Student: Which surface of the target does this nanobody cover? The target is FliS, a flagellar secretion chaperone from Bacillota.

The target sequence is: MNAFTTADVYKNQQVLTAPPEQLTLMLYNGAIRFINECIHAINEGKVEKAHNANIRTQQIISELMTTLDMQYDISKNLMALYDYIQYRLQMGNVKKDVAQMEEAKGLVTELRDTWLQAMKLARKERGADASDQAYARQRHG

The starting nanobody is: QLQLVESGGGLVQAGGSMRLSCAASRNILAILMGWHRQAPGKQRELVAKILASLTDYADSVKGRFTISRDNTKNTVYLQMNSLKVEDTAVYYCAARDITTGDYYWGQGTQVTVSS

Computed backbone of the complex, before any changes:
């Protein structure tokens, strides 16, 4: 289709139509990016840049915490892990300590990878072939 | 239910500046907020979005527009600088709750850039 196809209209709204788990993945990836920026800035001696990147990371973790439904036991464990990550980010910021930032990064990375695997398993249970067909159809523009 | 009310639109000369506001009826934590615009005869397009501390912009507005938010006022802003005639459009605030996936749109505010 030339100017406006159903696929093109759908793509123009894709950020608002992505599955909710993709939005959570964006937060994990964003946190990792800002931690890396913080570490780089610390190693360059750019204290204000390191601080700003660290604060942006903490804001992401705080918003992830607001998404938890505390009725579930896994949410209680996840809350404790986010709280520990926040502590490492805060102390890493005060001390400009790359090792604490690397620990926080490792934990967020593990959370992201676990989230991705959980989403793959959930998709497999719902019929992963349907998403493959949608992806293939979208590629034949 | 999330209600969005845009304000701040109007007439401005090319090269000028304008700030749009989008007031939400409840807190905007863990909500993807965005500005979209629709020029006459064109499809609605994403202009800018913000989720937590993450921001992103359409190529056509990078360096000229800044999205920000004030969580204490449940409000998102779009600062528009170096405005061009081609920025003339109805600007819509949009939101998506990352937990429920629900979408919400405001009614829009007109921005007219005169040469």
């Amino acid at each position: 289709m030339n100017a406006f196809t159903t696929a093109d209209v759908y793509k123009n709204q894709q950020v608002l139509t992505a599955p909710p788990e993709q939005l959570t993945l964006m937060l994990y990836n964003g946190a990792i990016r800002f931690i890396n920026e913080c570490i780089h800035a610390i190693n360059e001696g750019k204290v204000e840049k390191a601080h700003n990147a660290n604060i942006r990371t903490q804001q992401i973790i705080s918003e992830l915490m607001t998404t938890l439904d505390m009725q579930y036991d896994i949410s209680k464990n996840l809350m404790a892990l986010y709280d520990y990550i926040q502590y490492r980010l805060q102390m890493g910021n005060v001390k400009k300590d790359v090792a604490q930032m690397e620990e926080a990064k490792g934990l967020v990375t593990e959370l992201r990878d676990t989230w991705l695997q959980a989403m793959k398993l959930a998709r497999k249970e719902r019929g992963a072939d349907a998403s493959d067909q949608a992806y293939a159809r979208q590629r034949h523009g | 239910q999330l209600q969005l009310v845009e304000s701040g639109g109007g007439l401005v000369q090319a090269g000028g500046s304008m700030r749009l506001s989008c007031a939400a009826s409840r807190n905007i934590l863990a909500i993807l907020m965005g500005w979209h615009r629709q020029a006459p005869g064109k499809q609605r397009e994403l202009v800018a979005k913000i989720l937590a501390s993450l921001t992103d912009y359409a190529d056509s507005v990078k360096g000229r527009f800044t999205i920000s938010r004030d969580n204490t006022k449940n409000t998102v802003y779009l600062q528009m600088n170096s405005l061009k005639v081609e920025d003339t459009a109805v600007y819509y605030c949009a939101a998506r709750d990352i937990t429920t996936g629900d979408y919400y749109w405001g009614q829009g505010t007109q921005v007219t850039v005169s040469s």

Tutor: It covers a largely hydrophobic helical face, including the target's Leu23, Leu27, Phe34 and Ile60, bordered by Arg56, Glu63 and Thr67, plus a loop around Leu16. The structures and effects on binding are computed, so take them as plausible estimates, not measurements.

Student: The binder's Arg96 touches the target's Thr17, Ala18 and Leu23, and both it and Tyr103 hydrogen-bond to that loop's backbone. Is the binder improved by isoleucine in place of Arg96 and threonine in place of Tyr103?

Tutor: It appears not; predicted binding worsens. The mutant has no reliable placement, so losing those hydrogen bonds is only a possible cause.

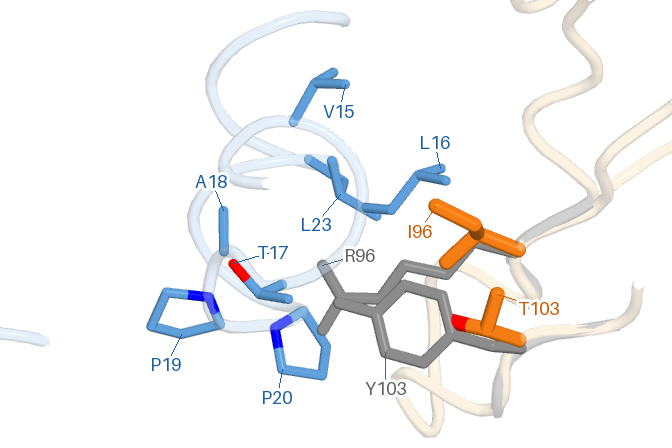
Isoleucine in place of Arg96 and threonine in place of Tyr103, overlaid on the baseline pose near the target's Leu16 to Ala18, with old side chains gray, new ones orange and target residues blue. Throughout, dashed lines are the polar contacts of just the one model drawn; the text counts only contacts that most of the models share.

Student: Is binding preserved with valine in place of Ala52, isoleucine in place of Ser53 and leucine in place of the loop-binding Tyr103? Ala52 meets the target's Ile60 and Glu63, and Ser53 hydrogen-bonds to its Arg56 backbone.

Tutor: No, it's predicted to be reduced. The new contacts are uncertain. Isoleucine lacks serine's hydroxyl, but any of the three substitutions could be responsible.

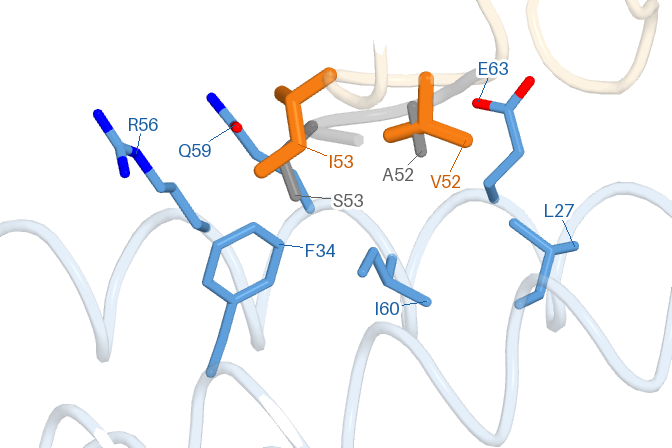
Valine in place of Ala52 and isoleucine in place of Ser53, near the target's Arg56, Ile60 and Glu63.

Student: Is it true that isoleucine in place of Arg96 alone, removing the bond to the target's Ala18, would leave binding unaffected?

Tutor: No, binding would be expected to drop. No dependable pose emerges, which suggests that arginine helps anchor the starting design.

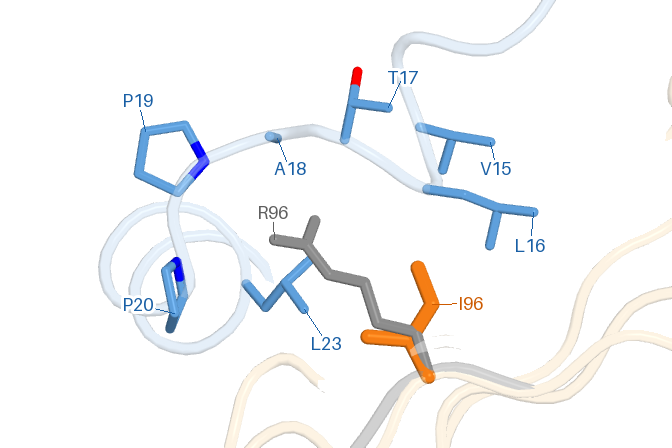
Isoleucine in place of Arg96, overlaid on the baseline pose near the target's Ala18 and Leu23.

Student: Leu54 in CDR2 rests against the target's Leu27, Gly30, Phe34 and Ile60, and Ile98 in CDR3 against its Leu23 and Thr67. Does isoleucine in place of Leu54, with valine in place of Ile98, do anything to binding at all?

Tutor: Yes, it weakens predicted binding. Both substitutions are conservative, and without a trustworthy pose the loss goes unexplained.

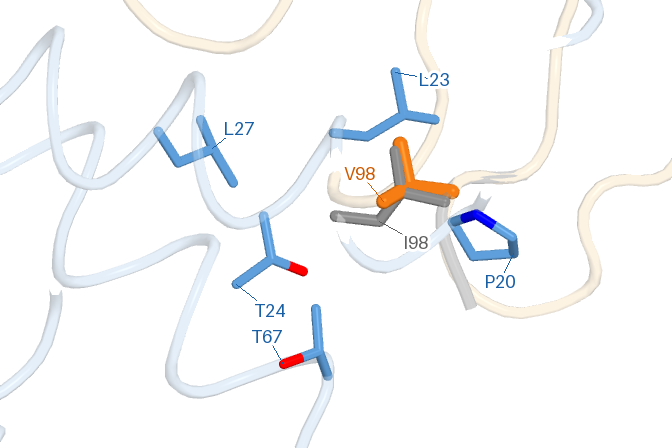
Valine in place of Ile98, overlaid on the baseline pose near the target's Leu23 and Thr67.

Student: Is the binder improved by lysine in place of Leu51, glycine in place of Ser53 and asparagine in place of Tyr103? The old residues touch the target's Leu27, Arg56 and Leu16, respectively.

Tutor: It appears not; modelled binding worsens. The placement is unclear, though a charge beside the target's hydrophobic Leu27 could be costly, as could losing serine's hydrogen bond.

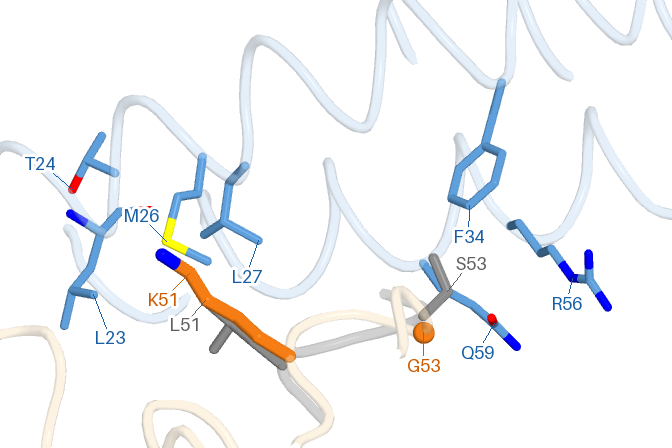
Lysine in place of Leu51 and glycine in place of Ser53, overlaid on the baseline pose near the target's Leu27 and Arg56.

Student: Is binding preserved with isoleucine in place of Leu54, lysine in place of Arg96 and valine in place of Thr99? The first two positions contact the helical face and the loop, while Thr99 only grazes the target's Pro20 and Thr67.

Tutor: No, the prediction is that it's reduced, with no settled pose. Lysine keeps the charge but may not reproduce arginine's hydrogen bonding, though its effect isn't isolated.

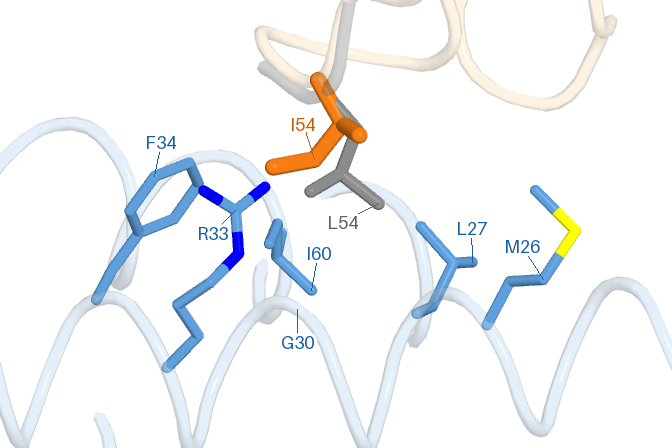
Isoleucine in place of Leu54, overlaid on the baseline pose near the target's Leu27, Phe34 and Ile60.

Student: Ala30 in CDR1 hydrogen-bonds through its backbone to the target's Glu63. Is it true that asparagine in place of Ala30 would leave binding unaffected?

Tutor: No, predicted binding would drop. The contacts can't be read reliably, but a larger polar side chain may fit poorly where the backbone approaches the target so closely.

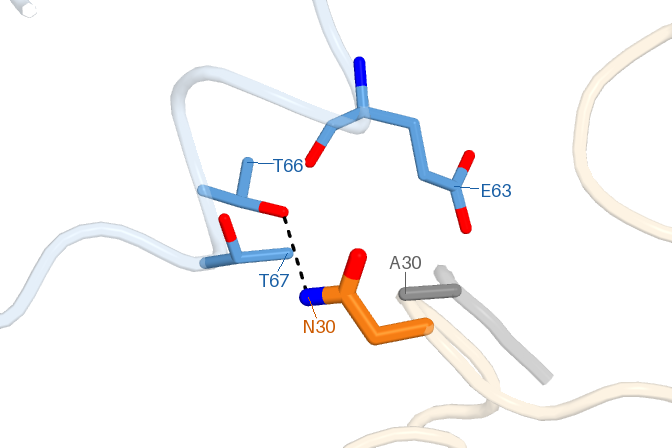
Asparagine in place of Ala30, near the target's Glu63, Thr66 and Thr67.

Student: Does isoleucine in place of the loop-binding Arg96, with lysine in place of Thr99 at the fringe of the interface, do anything to binding?

Tutor: Yes, it strengthens predicted binding, and this mutant becomes the baseline. Ile96 lies against the target's Leu16 and Leu23, Lys99 reaches its Thr67, and the binder's Leu32 gains contact with Leu23. Hydrophobic packing seems to replace arginine's hydrogen bond. Since Ile96 alone fares worse, Lys99 makes the difference here, perhaps by steadying CDR3.

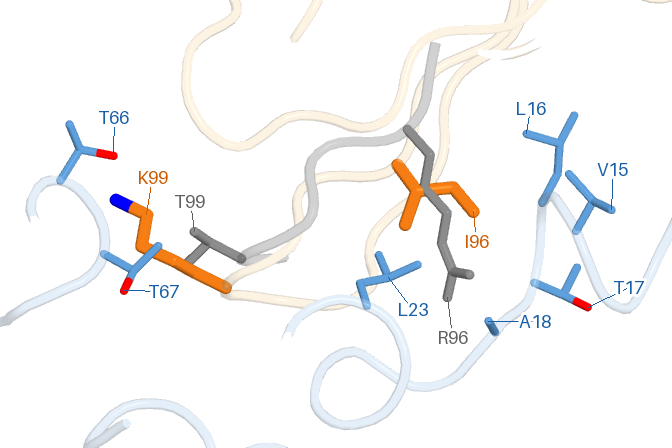
Isoleucine in place of Arg96 and lysine in place of Thr99, near the target's Leu16, Leu23 and Thr67.

Student: Ile98 now touches the target's Leu23 and Thr24. Is the binder improved by valine in place of Ile98?

Tutor: It appears so in the prediction, and Val98 joins the baseline. It keeps Leu23, while the binder's framework His36 gains the target's Val15. The smaller side chain may let the nanobody settle closer. The earlier, unfavorable mutant with Val98 differs at other positions, so context seems to matter.

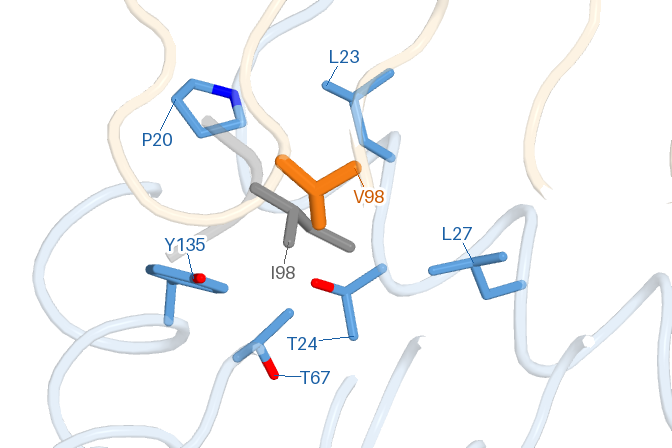
Valine in place of Ile98, near the target's Leu23, Thr24 and Leu27.

Student: Is binding preserved with glycine in place of Ala30, the backbone partner of the target's Glu63?

Tutor: No, computed binding is reduced. The hydrogen bond survives, so the contacts don't explain it. Glycine's flexibility may loosen CDR1.

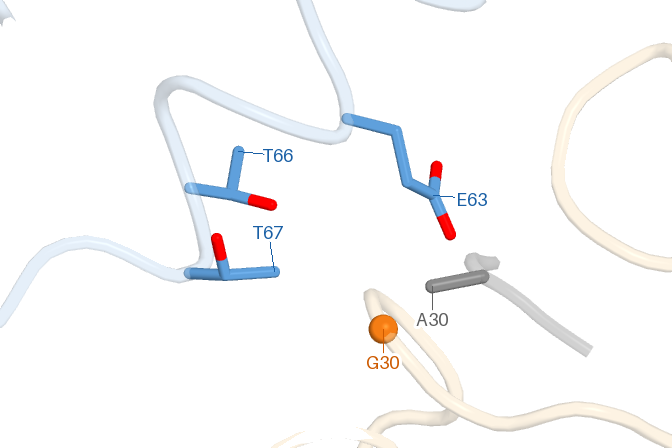
Glycine in place of Ala30, near the target's Glu63.

Student: Lys99 leans on the target's Thr67. Is it true that leucine in place of Lys99 would leave binding unaffected?

Tutor: No, predicted binding would drop sharply. No convincing pose remains. This polar edge may suit a long, flexible, charged side chain better than a branched hydrophobic one.

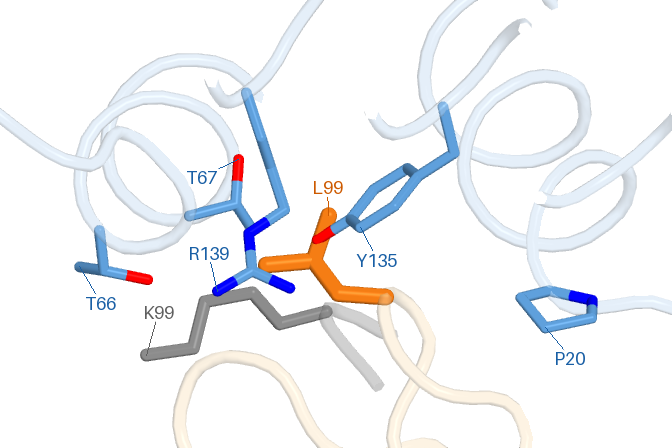
Leucine in place of Lys99, overlaid on the baseline pose near the target's Thr66 and Thr67.

Student: Take glycine in place of Ala30, alanine in place of Ser53 and isoleucine in place of Val98, where the old residues touch the target's Glu63, Arg56 and Leu23, respectively. Does that do anything to binding?

Tutor: Yes, it greatly weakens modelled binding. The nanobody shifts, Gly30 keeps its bond, and Ile98 touches the target's Leu23 and Thr67. Ala53 still meets Arg56 but loses the hydrogen bond, which may contribute.

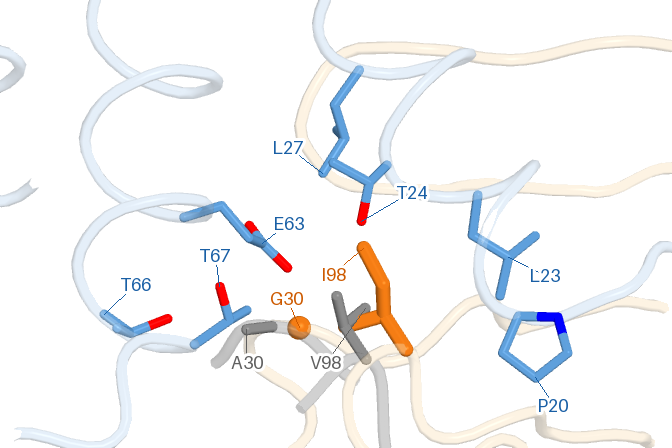
Isoleucine in place of Val98 and glycine in place of Ala30, near the target's Leu23, Glu63 and Thr67.

Student: Is the binder improved by just glycine in place of Ala30 and alanine in place of Ser53, the partners of the target's Glu63 and Arg56?

Tutor: It appears not; predicted binding worsens greatly. Ala53 touches the target's Phe34 and Arg56 but loses Gln59 and the hydrogen bond, while Lys99 moves from the target's Thr67 to Asp69. Gly30 alone costs less, which points to serine's hydroxyl as important.

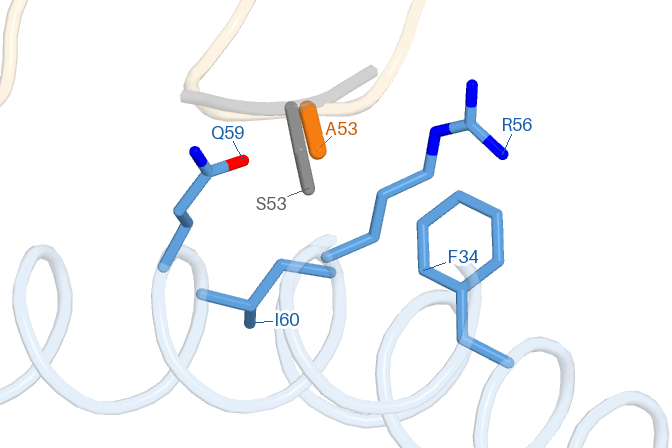
Alanine in place of Ser53, near the target's Phe34, Arg56 and Gln59.

Student: Is binding preserved with valine in place of Ile31, isoleucine in place of Leu54 and threonine in place of Asp97? Ile31 has no lasting target contact, Leu54 sits in the patch around the target's Gly30, and Asp97 just brushes its Leu23.

Tutor: Preserved and improved, by the prediction, so all three enter the baseline. Each keeps much the same contacts, while the binder's Val98 gains the target's Leu27. Subtle loop reshaping is possible, but no single substitution earns the credit, and Ile54 also appears in two unfavorable mutants.

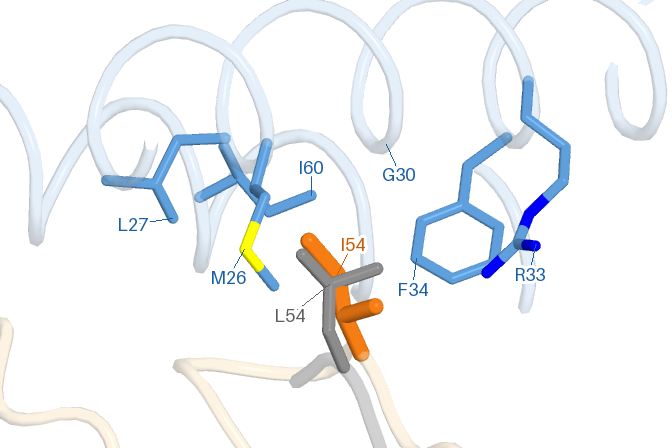
Isoleucine in place of Leu54, near the target's Leu27, Gly30, Phe34 and Ile60.

Student: Ser53 bonds to the target's Arg56 backbone and touches its Gln59. Is it true that threonine in place of Ser53 would leave binding unaffected?

Tutor: Yes, predicted binding is essentially unaffected, and the baseline keeps serine. Threonine retains those contacts, presumably because it also carries a hydroxyl. An added bond from its own backbone to Arg56 brings no evident gain.

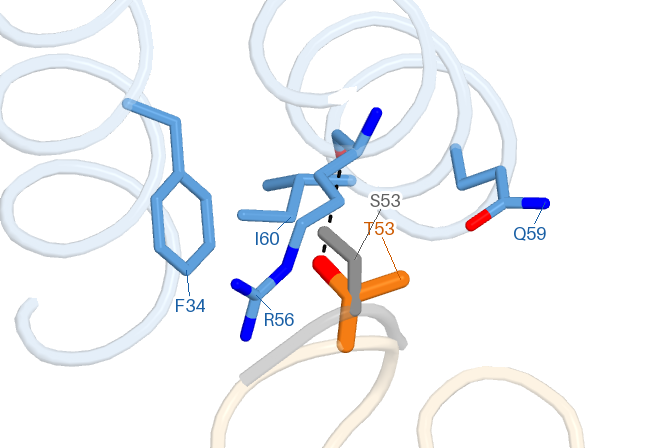
Threonine in place of Ser53, near the target's Arg56 and Gln59.

Student: Leu51 lies against the target's Met26 and Leu27. Does tyrosine in place of Leu51 do anything to binding at all?

Tutor: Yes, it severely weakens predicted binding. Tyr51 keeps both partners and hydrogen-bonds to the target's Leu23 backbone, and the binder's Leu46, Lys49 and Tyr103 gain contacts with the target's Leu16. But Ile96 loses the target's Leu23, and Val98 loses its Leu27 and Thr67. The bulky ring probably pushes CDR3 off the helices, outweighing the new contacts.

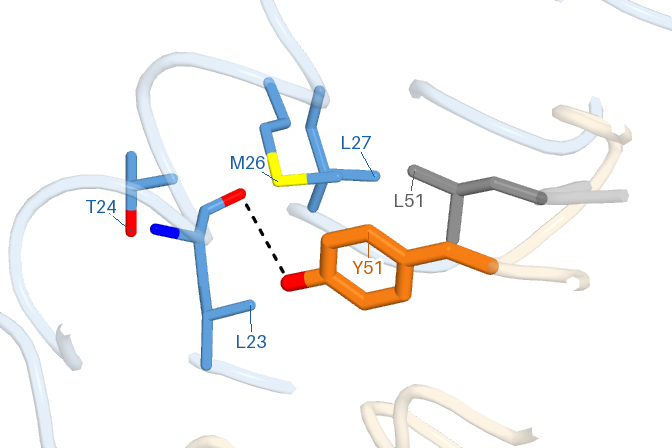
Tyrosine in place of Leu51, near the target's Leu23, Met26 and Leu27.

Student: Which design comes out best overall?

Tutor: The one carrying Val31, Ile54, Ile96, Thr97, Val98 and Lys99. It is predicted to bind far better than the start, with moderate confidence in its interface.

Its sequence is: QLQLVESGGGLVQAGGSMRLSCAASRNILAVLMGWHRQAPGKQRELVAKILASITDYADSVKGRFTISRDNTKNTVYLQMNSLKVEDTAVYYCAAITVKTGDYYWGQGTQVTVSS

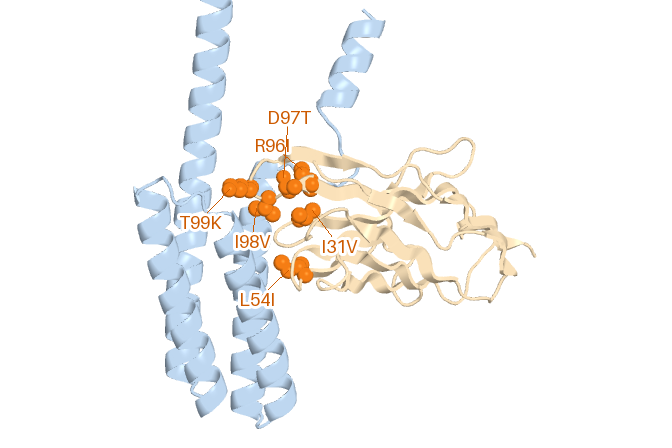
The whole final complex, with the target pale blue, the binder pale orange and side chains that differ from the start as orange spheres.

Student: So what does this target want from a binder?

Tutor: The predictions favor compact aliphatic side chains over its hydrophobic face. The binder's Leu51 covers the target's Met26 and Leu27, and Ile54 fills the patch formed by its Leu27, Gly30, Phe34 and Ile60. In CDR3, Ile96 and Val98 span the target's Leu16, Leu23 and Leu27, with Ile96 favored when lysine occupies position 99.

Around that core, they favor polar anchors: a small hydroxyl side chain at binder position 53 for the target's Arg56 backbone, and the Ala30 backbone plus a salt bridge from framework Arg69 for the target's Glu63. On the binder, they argue against tyrosine at 51, leucine at 99, glycine or asparagine at 30 and, judging from combined substitutions, removing the hydroxyl at 53.